The target is an Hpt domain-containing protein from a Lachnospiraceae bacterium; the sequence used may be just one domain of it. Its binding site is mostly helical and is recognized here by a nanobody.

Target sequence: MSDRLFRESDGIDEDTCLSMYDNSYDFYKLVLESFMNDMEKAVNGMKEHFAAEDAENYRIFVHGLKGVGGSAGATHLVEMATQSNALIKEGKWEEAAKFHEPIINELERLREIIPERIRSHTGQ

Starting nanobody: DVQLVESGGGLVQPGGSLRLSCAASESDLLFSLSAWYRQGPGEQRELVAVILSGGRRAYADSVKGRFTISRDNAKNMVYLLMSNLRPEDTAVYYCNRNAGGPWGQGTQVTVSS

Predicted structure:
């Protein structure tokens, strides 16, 4: 019986992710480390294009987060990114922009949690 | 929305080589994890190789040193170069992007004398 990487309150679908990675925490931690880098780039790119009201380039970042967020199990992030991406594709920038602060806040929360969980995980 | 098409499978003798290809219909992902999975007869689908957003690669122990995953972003392609093939590598091979998208039909690899 292995120790879990995440707490239930973390909002990460660990079970689905482990099943995708043959129940290997080694693979999952590599995915999470890559996700950390993607989130940093996304925060920077989203802030830049949000300030410029550049919906087309902003969408590239939220679309990417929808994908790699799913690979990491970040279900709340994926839900918000999916909605923002769809709204931008429909030309509804002002509605999509309402997801900006919630997405940034979730990215910053995950960037604090994930390294802590990896560092404290003893069931390697 | 992205459709993935696997190709390059076939019948090969033990010790042989194949290169599998995975073509995507759209090229609009800035961040992506691409992976190859395989499913042998009566078996569950298993992970074979991943290439992460930054280009880092990882492999299942059963294929380390024999298989190489790569990608060509300009052509929107992901590849699996398989060398020193063994009968136990016989399976339908599937590519997947971001480890949760819909599965295609895959490409059959059969390693037999």
């Amino acid at each position: 019986m292995s120790d879990r990487l995440f707490r239930e309150s973390d909002g990460i679908d660990e079970d689905t992710c482990l099943s995708m990675y043959d129940n290997s925490y080694d693979f999952y931690k590599l995915v999470l480390e890559s996700f950390m880098n993607d989130m940093e780039k996304a925060v920077n790119g989203m802030k830049e294009h949000f300030a410029a009201e550049d919906a087309e380039n902003y969408r590239i970042f939220v679309h990417g987060l929808k994908g790699v967020g799913g690979s990491a199990g970040a279900t709340h992030l994926v839900e918000m990114a999916t909605q923002s991406n769809a709204l931008i594709k429909e030309g509804k920038w002002e509605e999509a922009a309402k997801f900006h602060e919630p997405i940034i806040n979730e990215l910053e929360r995950l960037r604090e949690i994930i390294p802590e969980r990896i560092r404290s995980h003893t069931g390697q | 929305d992205v459709q993935l098409v696997e190709s390059g499978g076939g019948l090969v003798q033990p010790g042989g080589s194949l290169r599998l290809s995975c073509a995507a219909s759209e090229s609009d992902l800035l961040f992506s994890l691409s992976a190859w999975y395989r499913q042998g007869p009566g078996e569950q689908r298993e992970l074979v190789a991943v290439i992460l957003s930054g280009g880092r690669r990882a492999y299942a122990d059963s294929v380390k040193g024999r298989f190489t995953i790569s990608r060509d972003n300009a052509k929107n392609m992901v590849y699996l170069l398989m060398s020193n093939l063994r009968p136990e590598d016989t399976a339908v091979y599937y590519c997947n992007r971001n480890a949760g998208g819909p599965w295609g039909q895959g490409t059959q690899v059969t390693v037999s004398s």

Numbering runs sequentially along each chain, without an antibody scheme. The site includes a hydrophobic patch around target Y21, F27 and V31, polar S34, N37 and D38, and a helical stretch from R59 to S71. All structures are computer models, and all binding effects are predicted from them rather than measured. Substitutions are always in the binder, and the starting nanobody is the initial running best.

The first candidate is D28->E + F31->P + S53->V. In CDR1, D28 pairs with target R59 and H63, and F31 nestles among target D38, K41, A42, F61, G64 and V68; in CDR2, S53 hydrogen-bonds to target D38. For binding to the target, the set is predicted to be very harmful. No reliable pose emerges, perhaps because proline cannot fill the phenyl ring's space and valine cannot hydrogen-bond through its side chain.

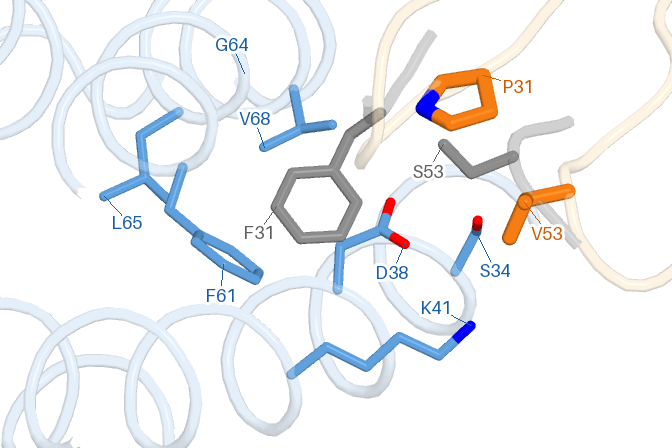
F31->P + S53->V near target D38 and F61, with old side chains gray, new ones orange and target residues blue. Only one of the repeated predictions is pictured each time, with dashes for its possible hydrogen bonds; the text follows the consensus of the predictions, so the two can differ.

In F31->W + L52->V + A58->M + N98->H, F31 changes alongside CDR2's L52, against target L30, V31 and S34, and A58, against target F27. CDR3's N98 meets target G67, V68 and S71. Predicted affinity decreases relative to the running best. V52 keeps its contacts and M58 gains some, but H98 loses the backbone bond to target S71, and W31, probably too large, only grazes its pocket.

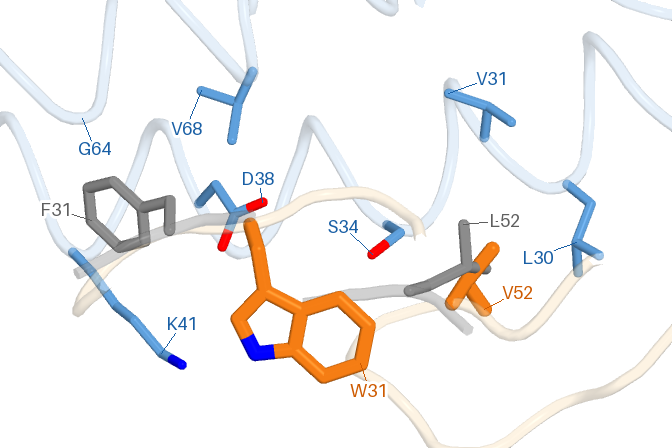
F31->W + L52->V with target V31, S34 and D38.

Next comes L30->Y + S53->N + R56->K + G100->N. Binder L30 rests on target I60 and F61, S53 bonds to target D38, R56 pairs with target E33, and G100 skims target M20. Modelled binding worsens sharply. Y30 and K56 keep the main contacts, but N53 loses the hydrogen bond, suggesting that polarity cannot replace serine's fit.

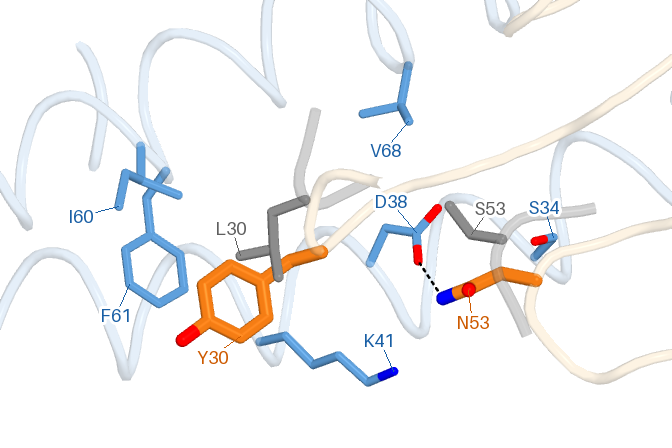
L30->Y + S53->N with target D38, I60 and F61.

L33->I + S53->G + Y59->F + A99->S alters L33 on target V31, S53 at target D38, Y59 near target F27, and A99 on target M20 and Y21. The combination is predicted to be harmful. Although I33 also reaches target S71, S99 shifts to target G67 and G53 has no hydroxyl for target D38, a plausible cost.

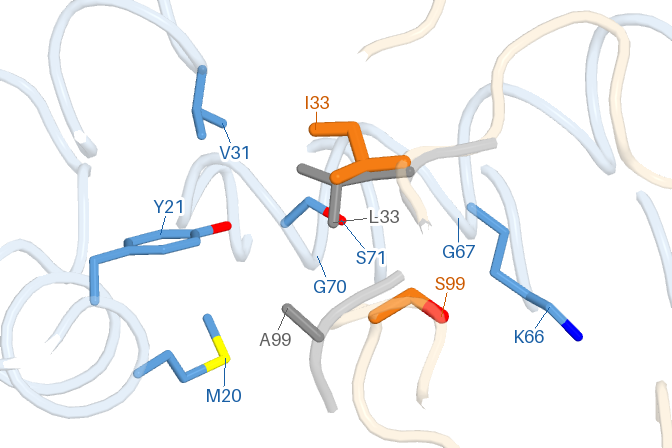
L33->I + A99->S with target Y21, V31 and S71.

D28->I + L29->G + F31->G replaces D28 and L29, both touching target H63, and the embedded F31. Expected affinity falls far below the running best. I28 and G29 lose steady contact and G31 hardly reaches the target, so CDR1 probably gives up both charge pairing and hydrophobic burial.

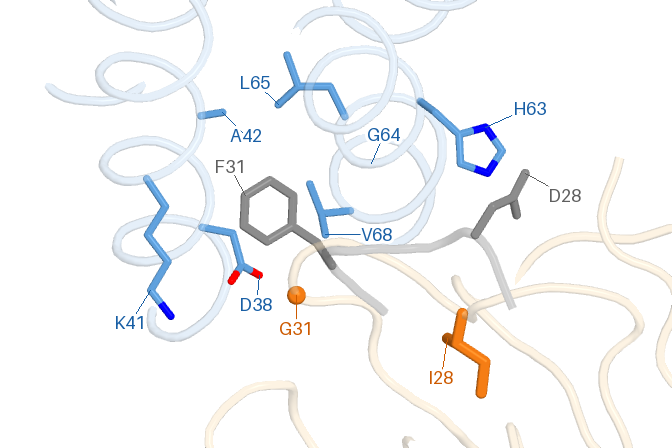
F31->G + D28->I with target D38, H63 and V68.

D28->I + L29->G + F31->G + L33->W repeats that set and also enlarges L33, beside target V31. Predicted binding is again much worse. W33 leans on target Y21 and hydrogen-bonds to target S71, apparently too little to offset the stripped CDR1.

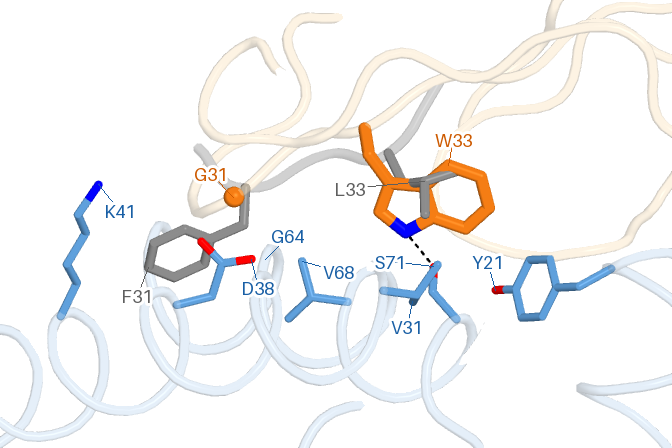
F31->G + L33->W with target Y21, V68 and S71.

L30->W + L33->F + G100->P puts rings where the binder met target I60 and F61, V31, and M20, respectively. This is computed to be very harmful. F33 and P100 find contacts, but W30 moves to target K41, suggesting that its old site cannot take such bulk.

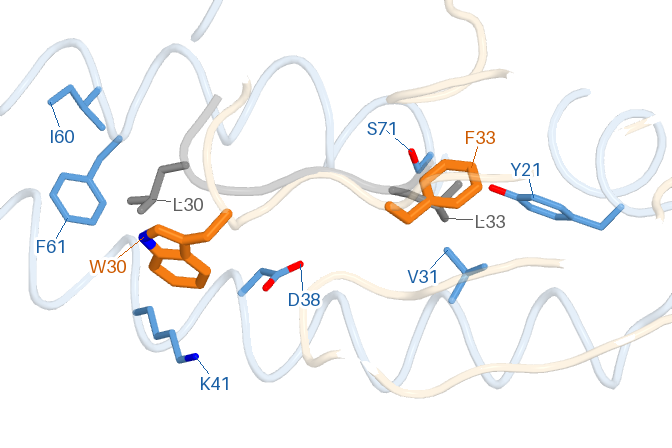
L33->F + L30->W with target Y21, K41 and I60.

L29->I + L30->F + G54->R + G100->D changes the leucines on target H63, I60 and F61, and the glycines near target S34 and M20. Modelled affinity drops steeply. F30 slips off target I60, while I29 and D100 make no lasting contact. Framework Y37 and L47 lose their hydrogen bonds to target M20 and D22, so the disturbance seems to spread.

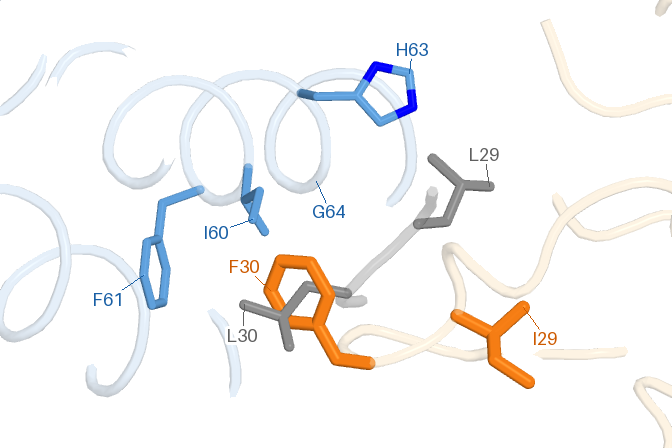
L30->F + L29->I with target I60, F61 and H63.

L30->F + L33->T + R56->G + G100->F revisits the residues facing target I60, V31, E33 and M20, respectively. Binding is predicted to worsen greatly. F100 gains a patch including target G70, but F30 leaves target I60, T33 makes only faint contact and G56 loses the salt bridge. Added surface at the edge apparently cannot cover those losses.

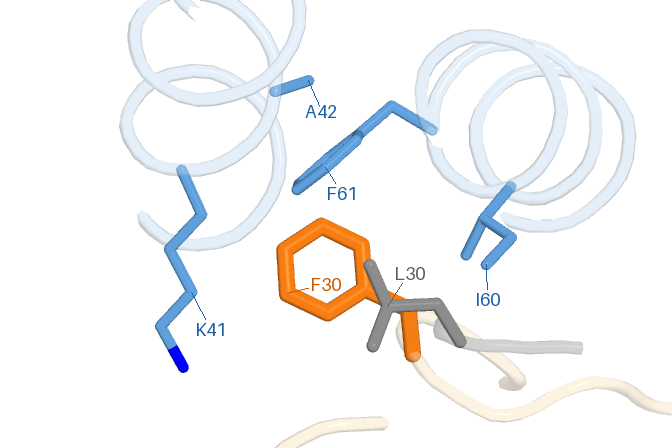
L30->F with target K41, I60 and F61.

D28->E + G54->R + Y59->H + N98->T changes the partners of target R59 and S71, plus G54 and Y59, lightly touching target S34 and F27. The predicted effect is very harmful. The pose shifts, E28 disengages, T98 loses the backbone bond and F31 gives up part of its pocket. Keeping the charge at binder position 28 seems insufficient.

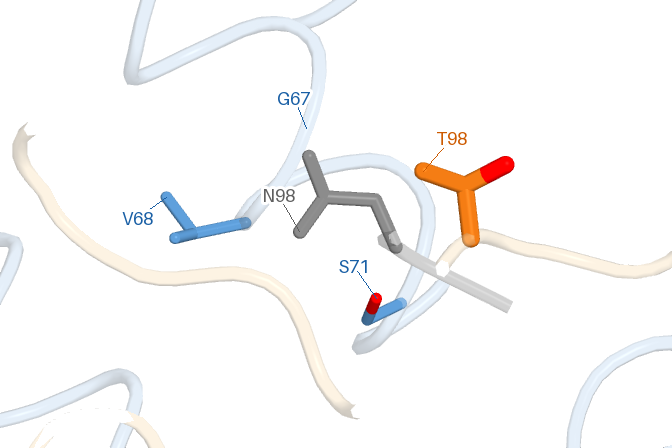
N98->T with target G67, V68 and S71.

G54->R + R56->G + Y59->T + N98->I alters the CDR2 residues near target S34, E33 and F27, along with N98 at target S71. Computed affinity is far below the running best. The pose shifts again, and I98 touches target S71 without bonding. Like threonine, isoleucine branches close to the backbone, which may be awkward here.

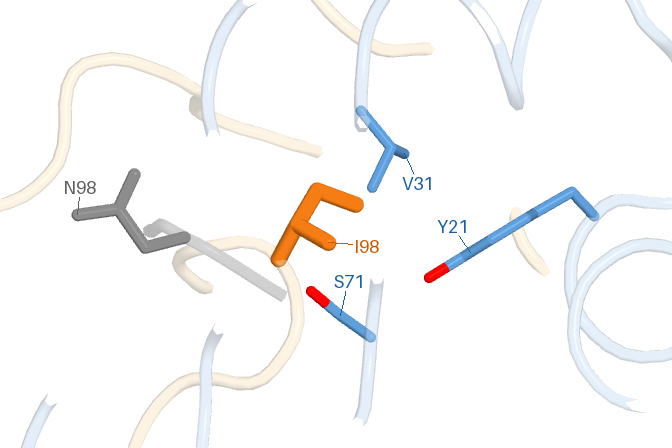
N98->I with target Y21, V31 and S71, the old binder overlaid on the new pose.

L33->N + G54->D + A99->G changes L33 on target V31, G54 near target S34, and A99 on target M20 and Y21. Predicted binding improves, and this becomes the running best. N33 hydrogen-bonds to target S71, D54 to target S34 and N37, and S53 gains a bond to target S34, while G99 keeps only light contact. Short polar side chains probably suit these polar partners, though no substitution is tested alone.

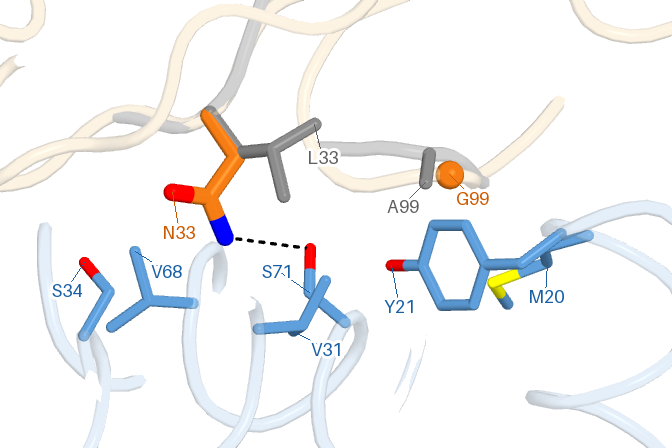
L33->N + A99->G with target M20, V31 and S71.

On that background, L52->W + S53->G + D54->R + Y59->F rewrites the CDR2 segment covering target V31, S34, N37 and D38, and Y59 near target F27. It is predicted to be very harmful. No dependable pose forms, plausibly because bulk is added just where hydrogen-bonding groups are lost.

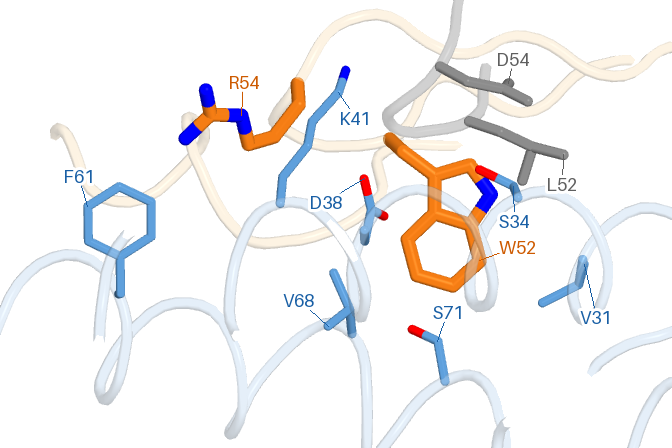
L52->W + D54->R with target V31, S34 and D38.

D28->M + L30->Y + V50->L + N98->Q alters residues engaging target H63, I60 and F61, F27, and S71, respectively. Expected affinity decreases against the running best. The bonds to target H63 and S71 vanish, Y30 loses target F61, and L50 leaves target F27. These larger side chains seem to fit less closely.

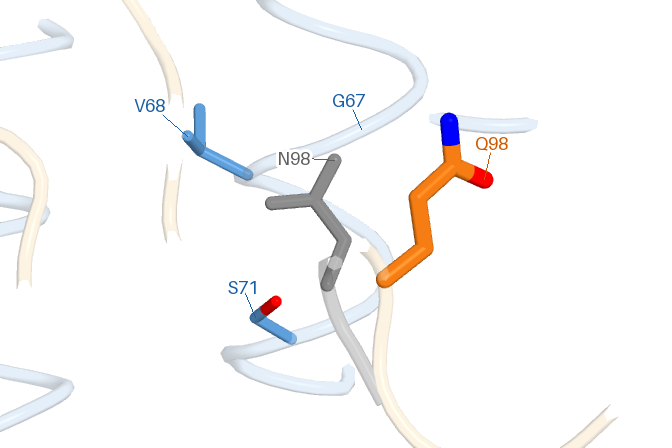
N98->Q with target G67, V68 and S71.

F31->R + L52->F + D54->T changes the pocket residue F31, L52 on target V31, and D54, bonded to target S34 and N37. Modelled binding worsens severely. F52 keeps its contacts, but T54 loses the hydrogen bonds and R31 merely brushes target D38. A positive charge appears a poor replacement for a buried ring, even beside an aspartate.

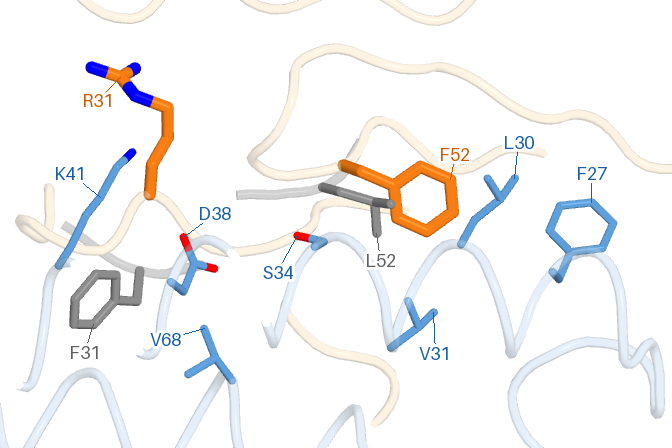
F31->R + L52->F with target V31, S34 and D38.

L30->F + N98->K + G99->S alters residues at target I60 and F61, G67 and S71, and M20, respectively. The prediction is strongly harmful. S99 touches target S71, but F30 loses target F61, and K98 forfeits its backbone bond and approaches target K66, where like charges probably repel.

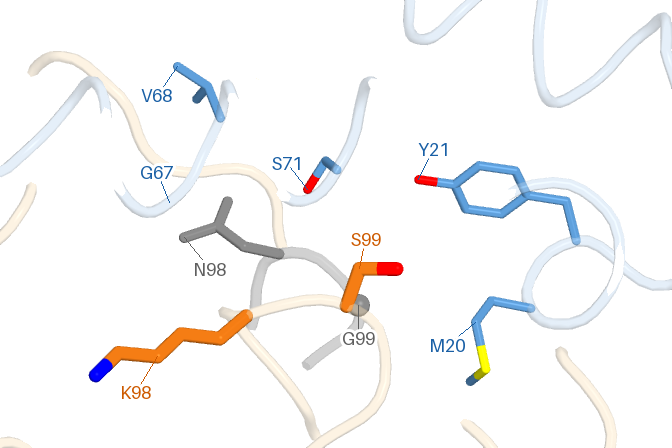
N98->K + G99->S with target G67, V68 and S71.

L29->S + L30->A + R56->S + A58->G shrinks L29, now without steady contact, L30 on target I60 and F61, R56 paired with target E33, and A58 on target F27. Predicted affinity increases, giving a new running best. A30 keeps both neighbors and adds a backbone-to-backbone hydrogen bond with target I60, while D28 regains its salt bridge to target R59. Smaller side chains may let CDR1 settle closer, outweighing the loss of the target E33 pairing and of D54's bond to target N37.

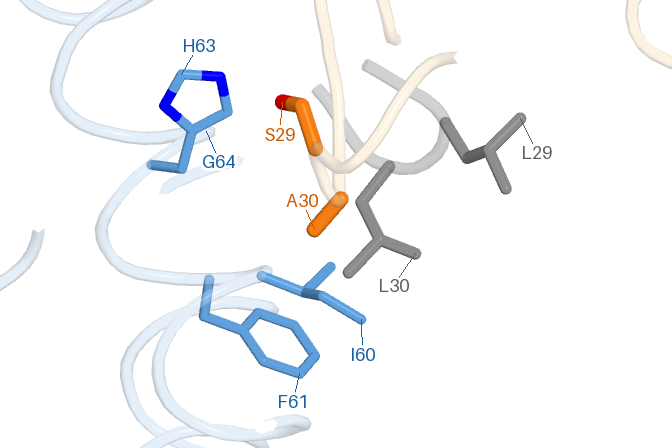
L30->A + L29->S with target I60, F61 and H63.

With those carried forward, S29->D + N33->R + R57->I changes S29 near target H63, N33 bonded to target S71, and R57 skimming target L30. Computed binding becomes much worse. D29 rests on target H63, but R33 trades its bond for contact with target G67 and V68, and D54 loses its backbone bond to target S34. Arginine is probably too long here.

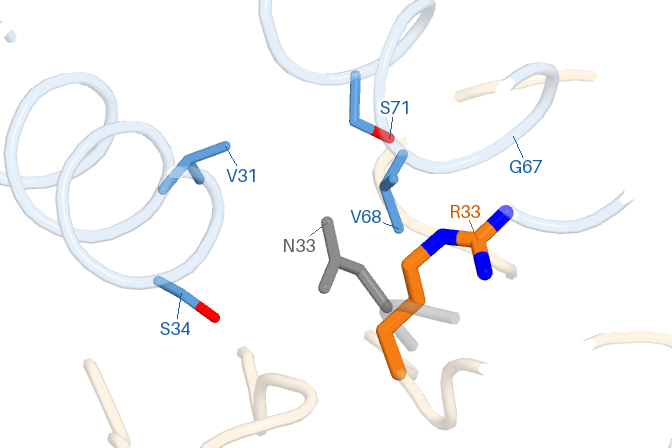
N33->R with target G67, V68 and S71.

L52->V + Y59->R + N98->A + G99->R alters L52 on target V31, Y59 near target F27, N98 bonded to target S71, and G99 near target M20. For predicted binding, the set is inconsequential, so the running best stays. V52 keeps its contacts and A98 retains the backbone bond, which evidently does not require asparagine. R99's contacts with target G67 and G70 may balance D54's weakened hold on target S34 and N37.

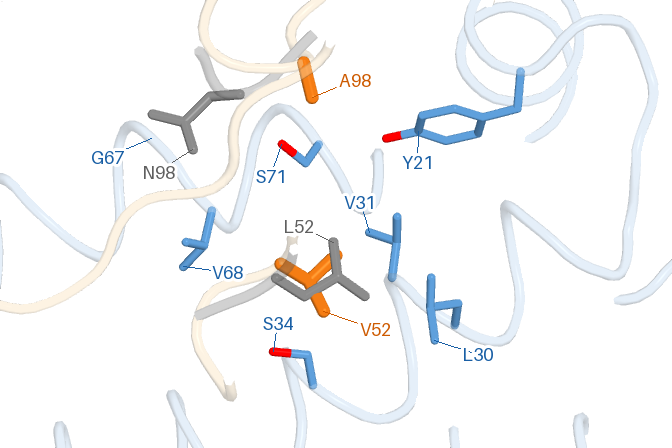
L52->V + N98->A with target V31, S34 and S71.

The best design overall carries L29->S + L30->A + L33->N + G54->D + R56->S + A58->G + A99->G. It has a confidently modelled interface and is predicted to bind far better than the start.

Final nanobody: DVQLVESGGGLVQPGGSLRLSCAASESDSAFSNSAWYRQGPGEQRELVAVILSDGSRGYADSVKGRFTISRDNAKNMVYLLMSNLRPEDTAVYYCNRNGGGPWGQGTQVTVSS

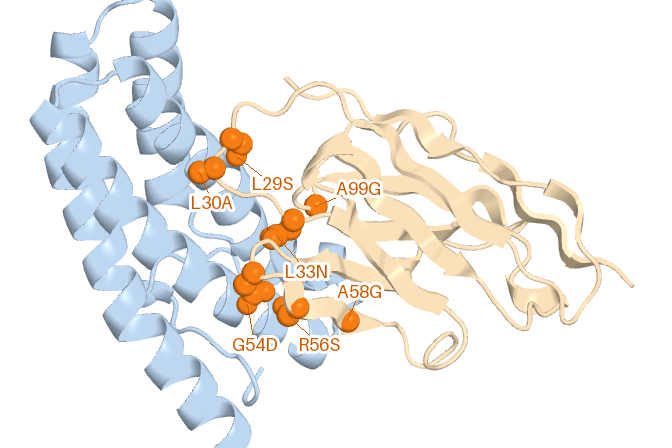
The final complex, target pale blue and binder pale orange, with side chains that differ from the start as orange spheres.

Since substitutions came in groups, preferences at single positions remain inferences. The predictions favor a CDR1 with phenylalanine at 31 in the pocket by target F61, G64 and V68, aspartate at 28 for target R59 and H63, and a small residue at 30 whose backbone can reach target I60. They favor short polar side chains at binder 33, 53 and 54, facing target S71, D38 and S34, respectively. Binder L47, V50 and L52 supply moderately sized hydrophobic groups for target Y21, F27, L30 and V31, while asparagine or alanine at binder 98 preserves the backbone bond to target S71. The predictions argue against replacing binder F31, aromatic rings at binder 30, arginine at 33 or 54, and branched or long side chains at 98.